Student: Which surface does this nanobody cover on its target, a bacterial DUF1971 domain-containing protein?

The target is: MNYQNEALPQGAVKAGSTPSMTEETVVPGILKKHLAPKGKFGYLVVEEGALQFVWEDDADNVLDADPEHPILIFPERYHHVSITGKVRFRVEFYDVGGIDIADSLSNEGERPGEDFL

The starting binder is: QVQLVESGGGLVQAGGSLRLSCAASGFTVSTSFMAWYRQAPGKEREWVAAIFGRKGYIKYADSVKGRFTISRDNAKNTVYLQMNSLKPEDTAVYYCYVGLGRKYWGQGTQVTVSA

This is the structural model for those sequences.
Amino acid sequence: MNYQNEALPQGAVKAGSTPSMTEETVVPGILKKHLAPKGKFGYLVVEEGALQFVWEDDADNVLDADPEHPILIFPERYHHVSITGKVRFRVEFYDVGGIDIADSLSNEGERPGEDFL
Amino acid sequence: QVQLVESGGGLVQAGGSLRLSCAASGFTVSTSFMAWYRQAPGKEREWVAAIFGRKGYIKYADSVKGRFTISRDNAKNTVYLQMNSLKPEDTAVYYCYVGLGRKYWGQGTQVTVSA
């Protein structure tokens, strides 16, 4: 098992969340290369089962997630989720007070989480 | 009380190097989103580099990639910016930044790169 071992940054403020999703209801865009909402951290919480998470710039280092091991999703870093079995999970979105970081970042790429802010 | 104090700026010839420091207090650097920004005269403030996470995930603006290195010393609660191969277009006031639900900025340190 290869866990991320990260935590939400101090002072993070919740800005939104997906509903709970399963292997059958998952937002398709998160299974492909994408970005978190502009200027936001994502916090992927597994409610039941397990899934895998991959940074596109570190693809050989596949991360595992389960109810005890969430994934912190960094702003403006390309990633995708891989589902290998039954799972239920959600993605929460957080702001750390900095629209300035978002001003310097590209508007390219898919950002499916923005529908849930 | 959140405080960010930058130091290490100065005048340097093109091709030279400077190391900036940002001493932080009132919060923990290792668990915060830390960044460096800069603002040249007549221009908008622009992001330069960021560091976050227990393992120290790092991201750079394209204009400084390969020349600048962000780092931190968690024991000293300090963030650094090593600036190598400096160019006149790097001339700016450099600001340390932390996002803690709102924006916090240091007072800035001047970097001037002569041709």

Tutor: Mostly target loops, around N5 to G11, F74 to R77 and V96 to S104, plus strand residues such as F41. Numbering runs sequentially along each chain, without an antibody scheme. Every structure and change in binding here is computed, not measured.

Student: The first candidate has G to S at position 53, G to I at 99 and L to A at 100. Binder G53 grazes target E6 and G99 grazes Q10 and V96, while L100 rests against Q10 and bonds with V96's backbone. Is the binder less effective?

Tutor: Yes, it is predicted to be less effective, so the start remains the working design. No reliable pose emerges to explain why.

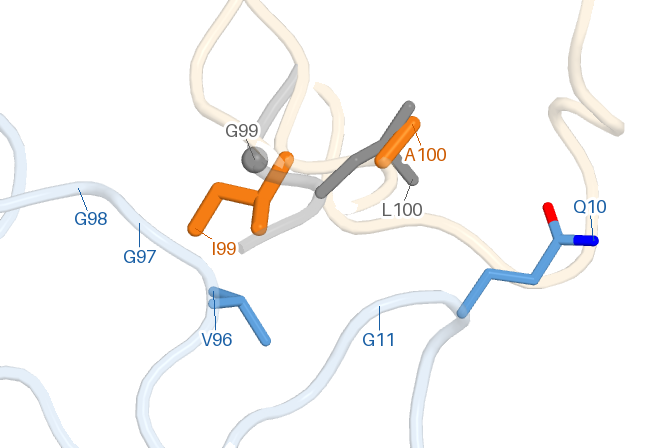
G to I at 99 and L to A at 100, overlaid on the earlier pose near target Q10 and V96, with old side chains gray, new ones orange and target residues blue. Only one of the repeated predictions is pictured each time, with dashes for its possible hydrogen bonds; the text follows the consensus of the predictions, so the two can differ.

Student: Take T to V at position 28, S to R at 32 and G to H at 99. Binder S32 hydrogen-bonds to target Q10, which T28 and G99 only brush. Does this hurt binding?

Tutor: Yes, predicted binding suffers badly. The pose is uncertain, though the bulkier arginine and histidine might crowd the target's Q10 loop.

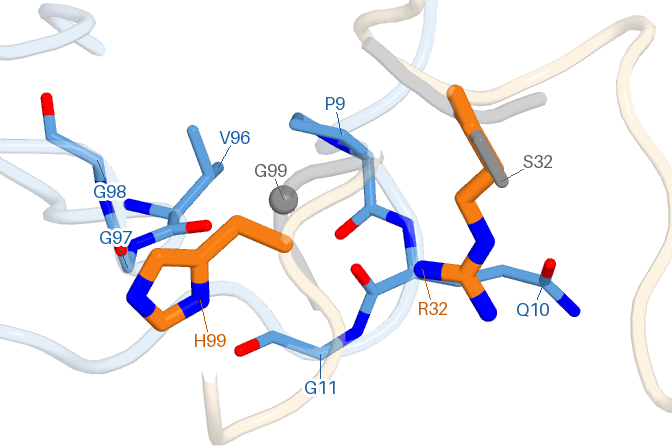
G to H at 99 and S to R at 32, overlaid on the earlier pose near target Q10 and V96.

Student: Consider F to W at position 33, R to K at 54 and G to K at 101. Binder F33 contacts target F41, V96 and I101; R54 hydrogen-bonds to N5 and E6, and G101 to G11 and V96. How does it compare?

Tutor: It is predicted to bind comparably and isn't kept. Tryptophan reaches target P75 and I99, but hydrogen bonds to N5 and G11 disappear, so gains and losses may cancel.

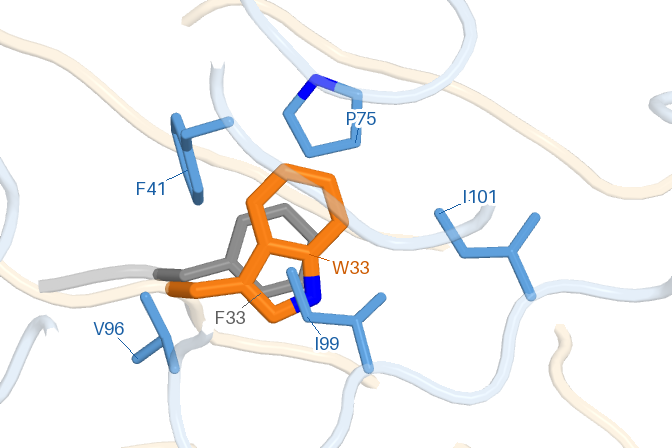
F to W at 33, beside target F41, P75 and I101.

Student: What about F to Y at position 52, R to G at 54 and G to R at 101? Binder F52 lies against target F41 and F74, and the others make those same hydrogen bonds. Is binding less effective?

Tutor: No, it is predicted to be far more effective, and this becomes the working design. Tyrosine keeps both aromatic contacts and hydrogen-bonds to target P75's backbone, while binder Y37, D62 and L100 gain hydrogen bonds. These may outweigh the bonds lost at 54 and 101, but no replacement is tested alone.

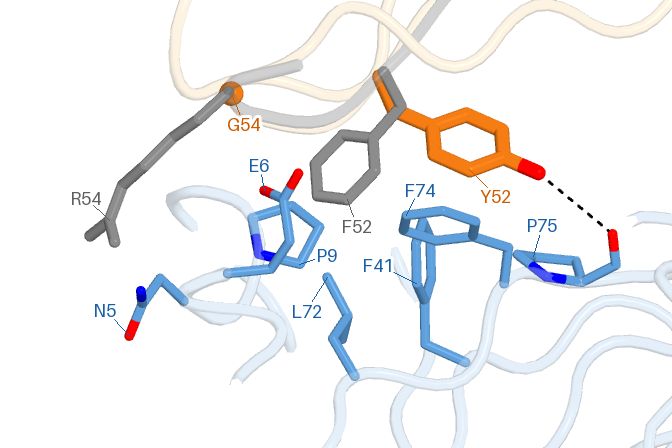
F to Y at 52 and R to G at 54, near target N5, F41, F74 and P75.

Student: Next come G to R at position 54, K to G at 55 and G to F at 99. Binder G54 and K55 bond to target E6 through their backbones, and G99 skims Q10, V96 and G97. Does this hurt?

Tutor: No, it helps predicted binding, and all three carry forward. The pose shifts, arginine regains target N5, and phenylalanine settles against V13, V96 and G97, plausibly filling space that glycine leaves empty.

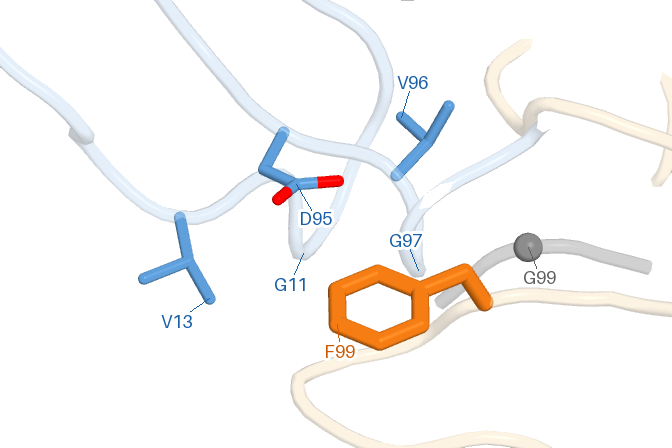
G to F at 99, beside target V13, V96 and G97.

Student: Now F to N at position 33, Y to I at 52 and L to H at 100. Binder F33 contacts target F41, V96 and I99; Y52 contacts P9, F41 and L72 and hydrogen-bonds to A7 and L8; L100 touches Q10. How does binding compare?

Tutor: It is predicted to be far worse. Isoleucine meets target F74 and P75, histidine Q10 and G11, and asparagine only P9. A small polar residue probably covers the hydrophobic patch poorly.

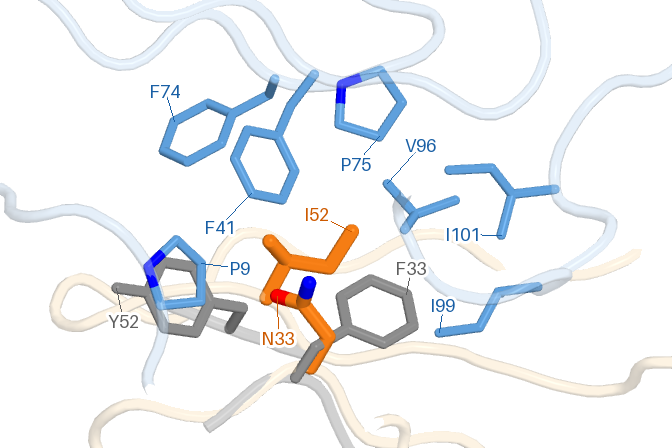
Y to I at 52 and F to N at 33, near target P9, F41 and F74.

Student: Suppose T to I at position 28, T to R at 31 and R to Y at 54. Binder T28 brushes target Q10, T31 hydrogen-bonds to it, and R54 bonds to N5 and E6. Is the binder less effective?

Tutor: No, about equally effective in the prediction, so the working design stays. Side-chain bonds to target Q10 and N5 go, but the backbone bonds survive, which may explain the tolerance.

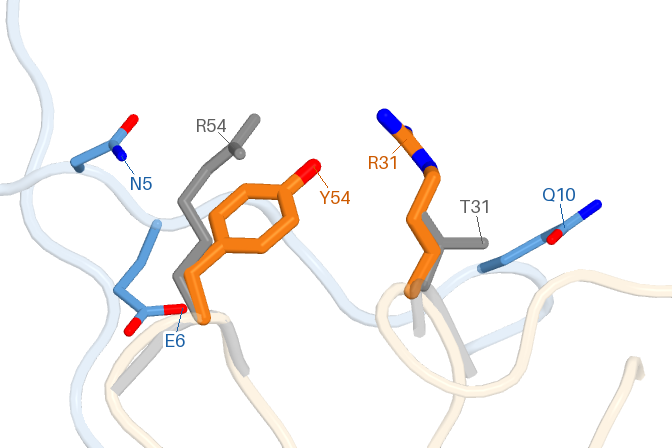
R to Y at 54 and T to R at 31, beside target N5, E6 and Q10.

Student: Another candidate has F to I at position 33, K to H at 59 and R to P at 101. Binder F33 covers the hydrophobic patch, K59 bonds to target E76 and forms a salt bridge with D103, and R101 bonds to G11's backbone. Does binding suffer?

Tutor: Yes, heavily, by prediction. Isoleucine keeps the patch contacts, but the salt bridge and the bond to target G11 vanish. Both losses could matter: histidine is mostly uncharged, and proline has no backbone NH to donate.

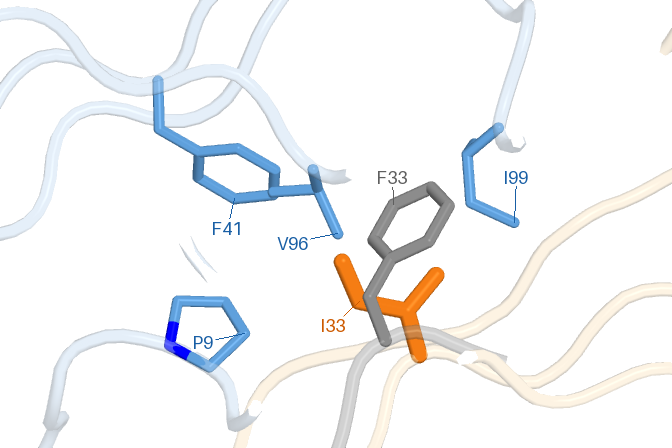
F to I at 33, among target P9, F41, V96 and I99.

Student: Take G to Q at position 53, G to S at 55 and K to M at 103. Binder G53 grazes target E6, G55 bonds to it, and K103 rests on G97. How does this compare with the working design?

Tutor: Computed binding is far worse, with no dependable pose. The binder's loop may need glycine's small size or flexibility, but that is conjecture.

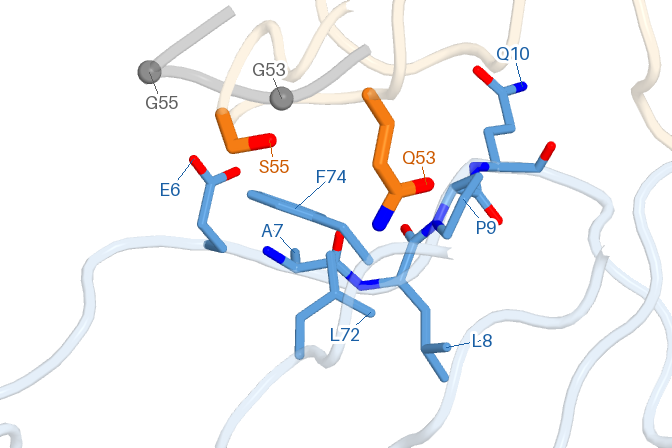
G to Q at 53 and G to S at 55, overlaid on the earlier pose near target E6 and A7.

Student: And T to N at position 31 with F to S at 99? Binder T31 hydrogen-bonds to target Q10, and F99 lies against V13, V96 and G97. Does that make it less effective?

Tutor: Yes, far less effective, as modelled. Serine bonds to the target backbone at V96 and G97, but the pose shifts, the Q10 bonds go, and binder F33 leaves target F41 and V96. The new polar contacts apparently cannot compensate.

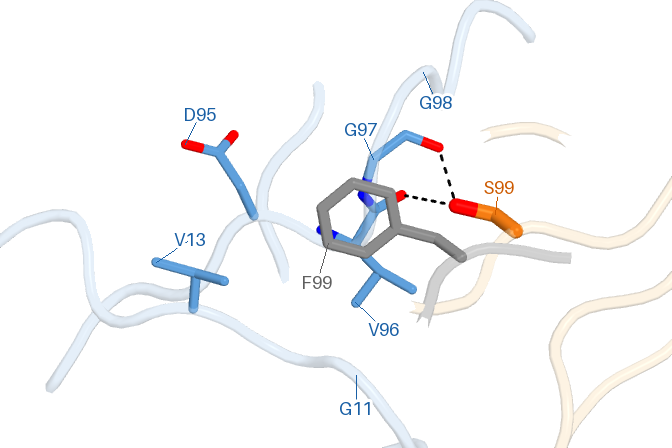
F to S at 99, near target V13, V96 and G97.

Student: Consider F to M at position 33 and Y to I at 97. Binder F33 covers the patch, while Y97 bonds to target V96's backbone and touches I99. Does this hurt?

Tutor: No, predicted binding is essentially unchanged, and neither is kept. Isoleucine makes no lasting contact, but methionine meets target F41, I99 and I101, suggesting a flexible hydrophobic chain can stand in for the ring.

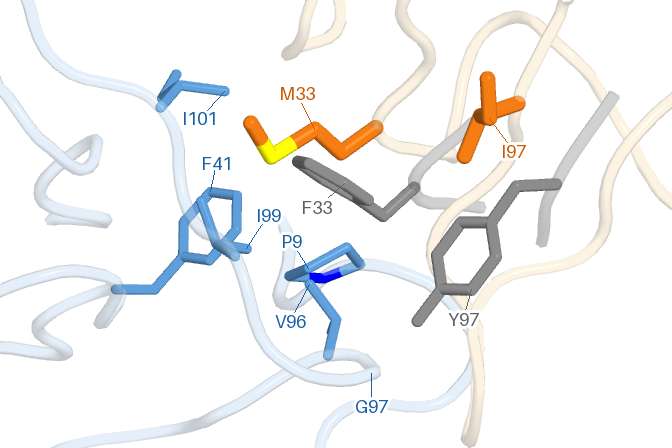
F to M at 33 and Y to I at 97, near target F41, V96 and I99.

Student: Next are T to V at position 28, Y to R at 52 and L to Y at 100. Binder T28 and L100 sit by target Q10, and Y52 spans A7 to P9, F41 and L72. How does binding compare?

Tutor: It is expected to be far worse. No pose is trustworthy, though burying arginine's charge beside target F41 could be costly.

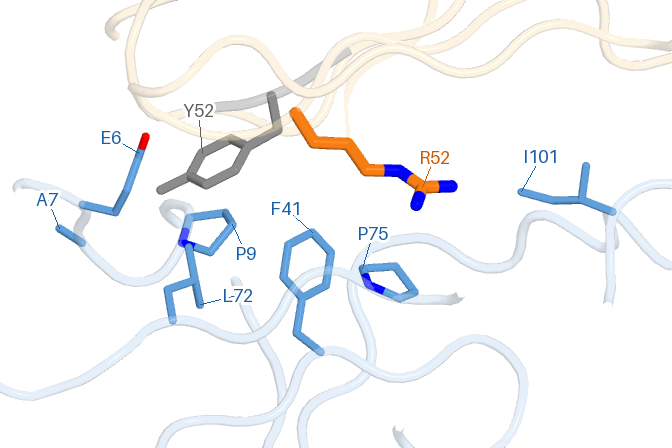
Y to R at 52, near target P9, F41 and L72.

Student: What of T to S at position 31, R to E at 54 and Y to M at 57? Binder T31 bonds to target Q10 and R54 to N5 and E6, while Y57 contacts F74 and P75. Is the binder less effective?

Tutor: Yes, much less, the prediction says. Without a settled pose, I can only suggest repulsion between glutamate and target E6, or lost aromatic packing.

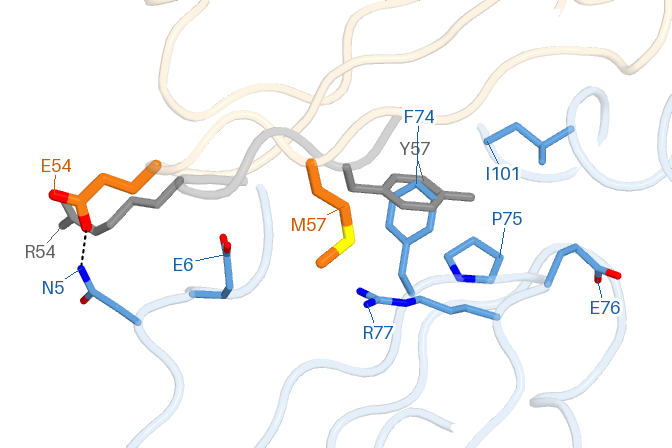
Y to M at 57 and R to E at 54, near target E6, F74 and P75.

Student: Now F to W at position 33 and F to P at 99. The first ring touches target F41, V96 and I99, the second V13, V96 and G97. Does replacing them hurt?

Tutor: Yes, it greatly hurts modelled binding. Tryptophan loses target I99, proline touches only V96, and binder T31 loses its bonds to Q10. Reduced packing may contribute, but neither replacement can be blamed alone.

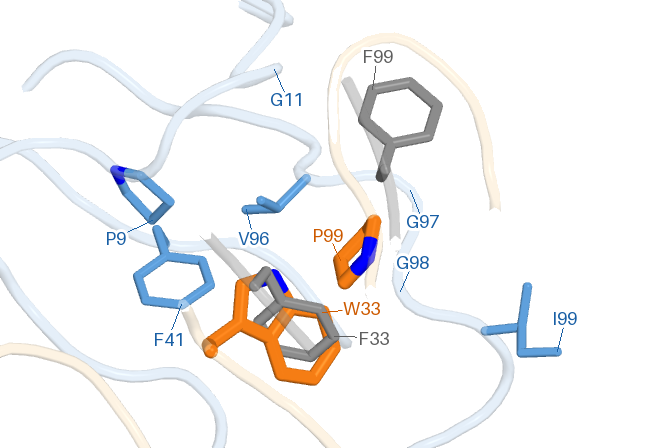
F to P at 99 and F to W at 33, near target F41, V96 and I99.

Student: Then Y to I at position 52 with F to P at 99. Binder Y52 bonds to target A7 and L8 and contacts P9, F41 and L72; F99 sits as before. How does this compare?

Tutor: It is predicted to bind better and becomes the working design. In a shifted pose, isoleucine meets target F41 and F74, proline touches V96, and binder D62, Y97 and R101 gain contacts. Both replacements also appear in much poorer candidates that alter binder F33, so they may depend on that phenylalanine or on each other.

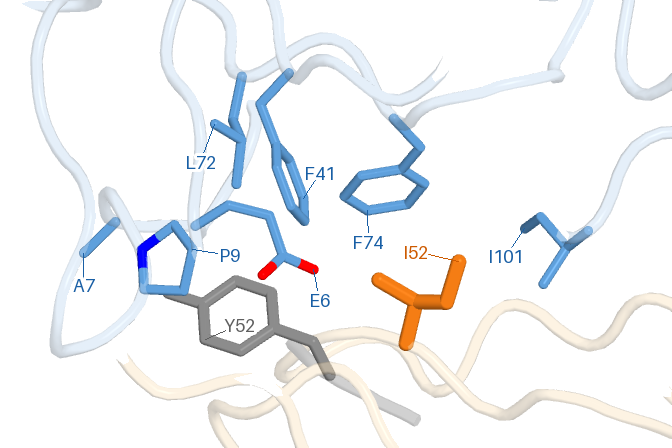
Y to I at 52, beside target F41 and F74.

Student: Take R to Y at position 54, K to Y at 59 and L to V at 100. Binder R54 bonds to target N5 and E6, K59 engages E76 and D103, and L100 touches Q10. Is binding less effective?

Tutor: Yes, far less, as computed. The pose moves: binder Y59 bonds to target P75, Y54 leaves N5, and valine merely grazes Q10 and G11. Losing the salt bridge again is a plausible cause.

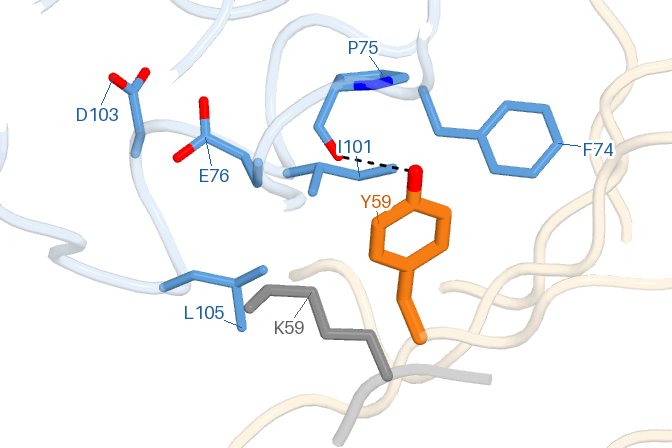
K to Y at 59, near target P75, E76 and D103.

Student: Consider Y to E at position 57, R to F at 101 and R to V at 102. Binder Y57 bonds to target D57 and contacts F74 and R77; R101 engages G11, V13 and V96; R102 brushes V96. Does this hurt?

Tutor: Yes, predicted binding falls sharply, with no credible pose. Glutamate might repel target D57, and losing positive charge may suit this acidic surface poorly.

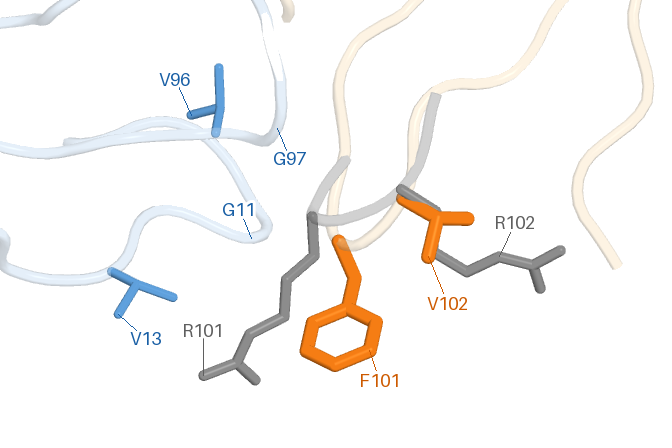
R to F at 101 and R to V at 102, overlaid on the earlier pose near target G11, V13 and V96.

Student: Which design is best overall?

Tutor: The one carrying F to I at position 52, K to G at 55, G to P at 99 and G to R at 101. It is predicted to bind far better than the start, with a confidently modelled interface.

Its sequence is: QVQLVESGGGLVQAGGSLRLSCAASGFTVSTSFMAWYRQAPGKEREWVAAIIGRGGYIKYADSVKGRFTISRDNAKNTVYLQMNSLKPEDTAVYYCYVPLRRKYWGQGTQVTVSA

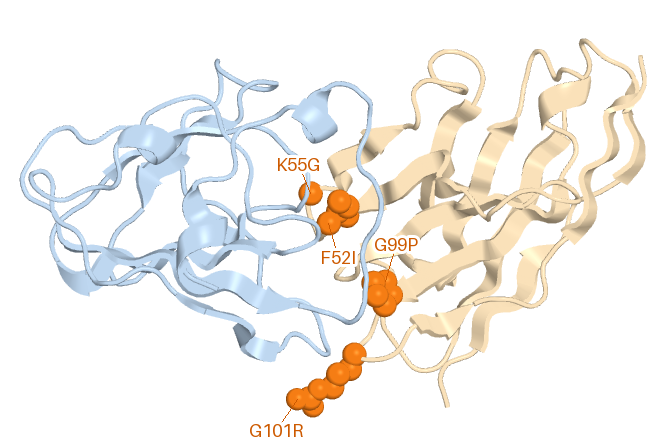
The whole final complex, with the target pale blue, the binder pale orange and side chains differing from the start as orange spheres.

Student: So what does this target want from a binder?

Tutor: The predictions favor hydrophobic side chains at binder positions 33 and 52, best as F33 with I52, covering target F41, F74, I99 and I101. Around them, they favor binder Y57 against target F74 and D57, K59 paired with target D103, and a glycine-rich loop at 53 to 55 whose backbone holds target E6. Binder position 99 does best with proline or phenylalanine, depending on its partners, followed by L100 and R101 against target Q10, G11 and V13.

They disfavor a small polar residue at binder position 33, charge at 52, acids at 54 or 57, larger residues at 53, and losing the lysine at 59. Since the replacements always come in groups, each preference remains an inference.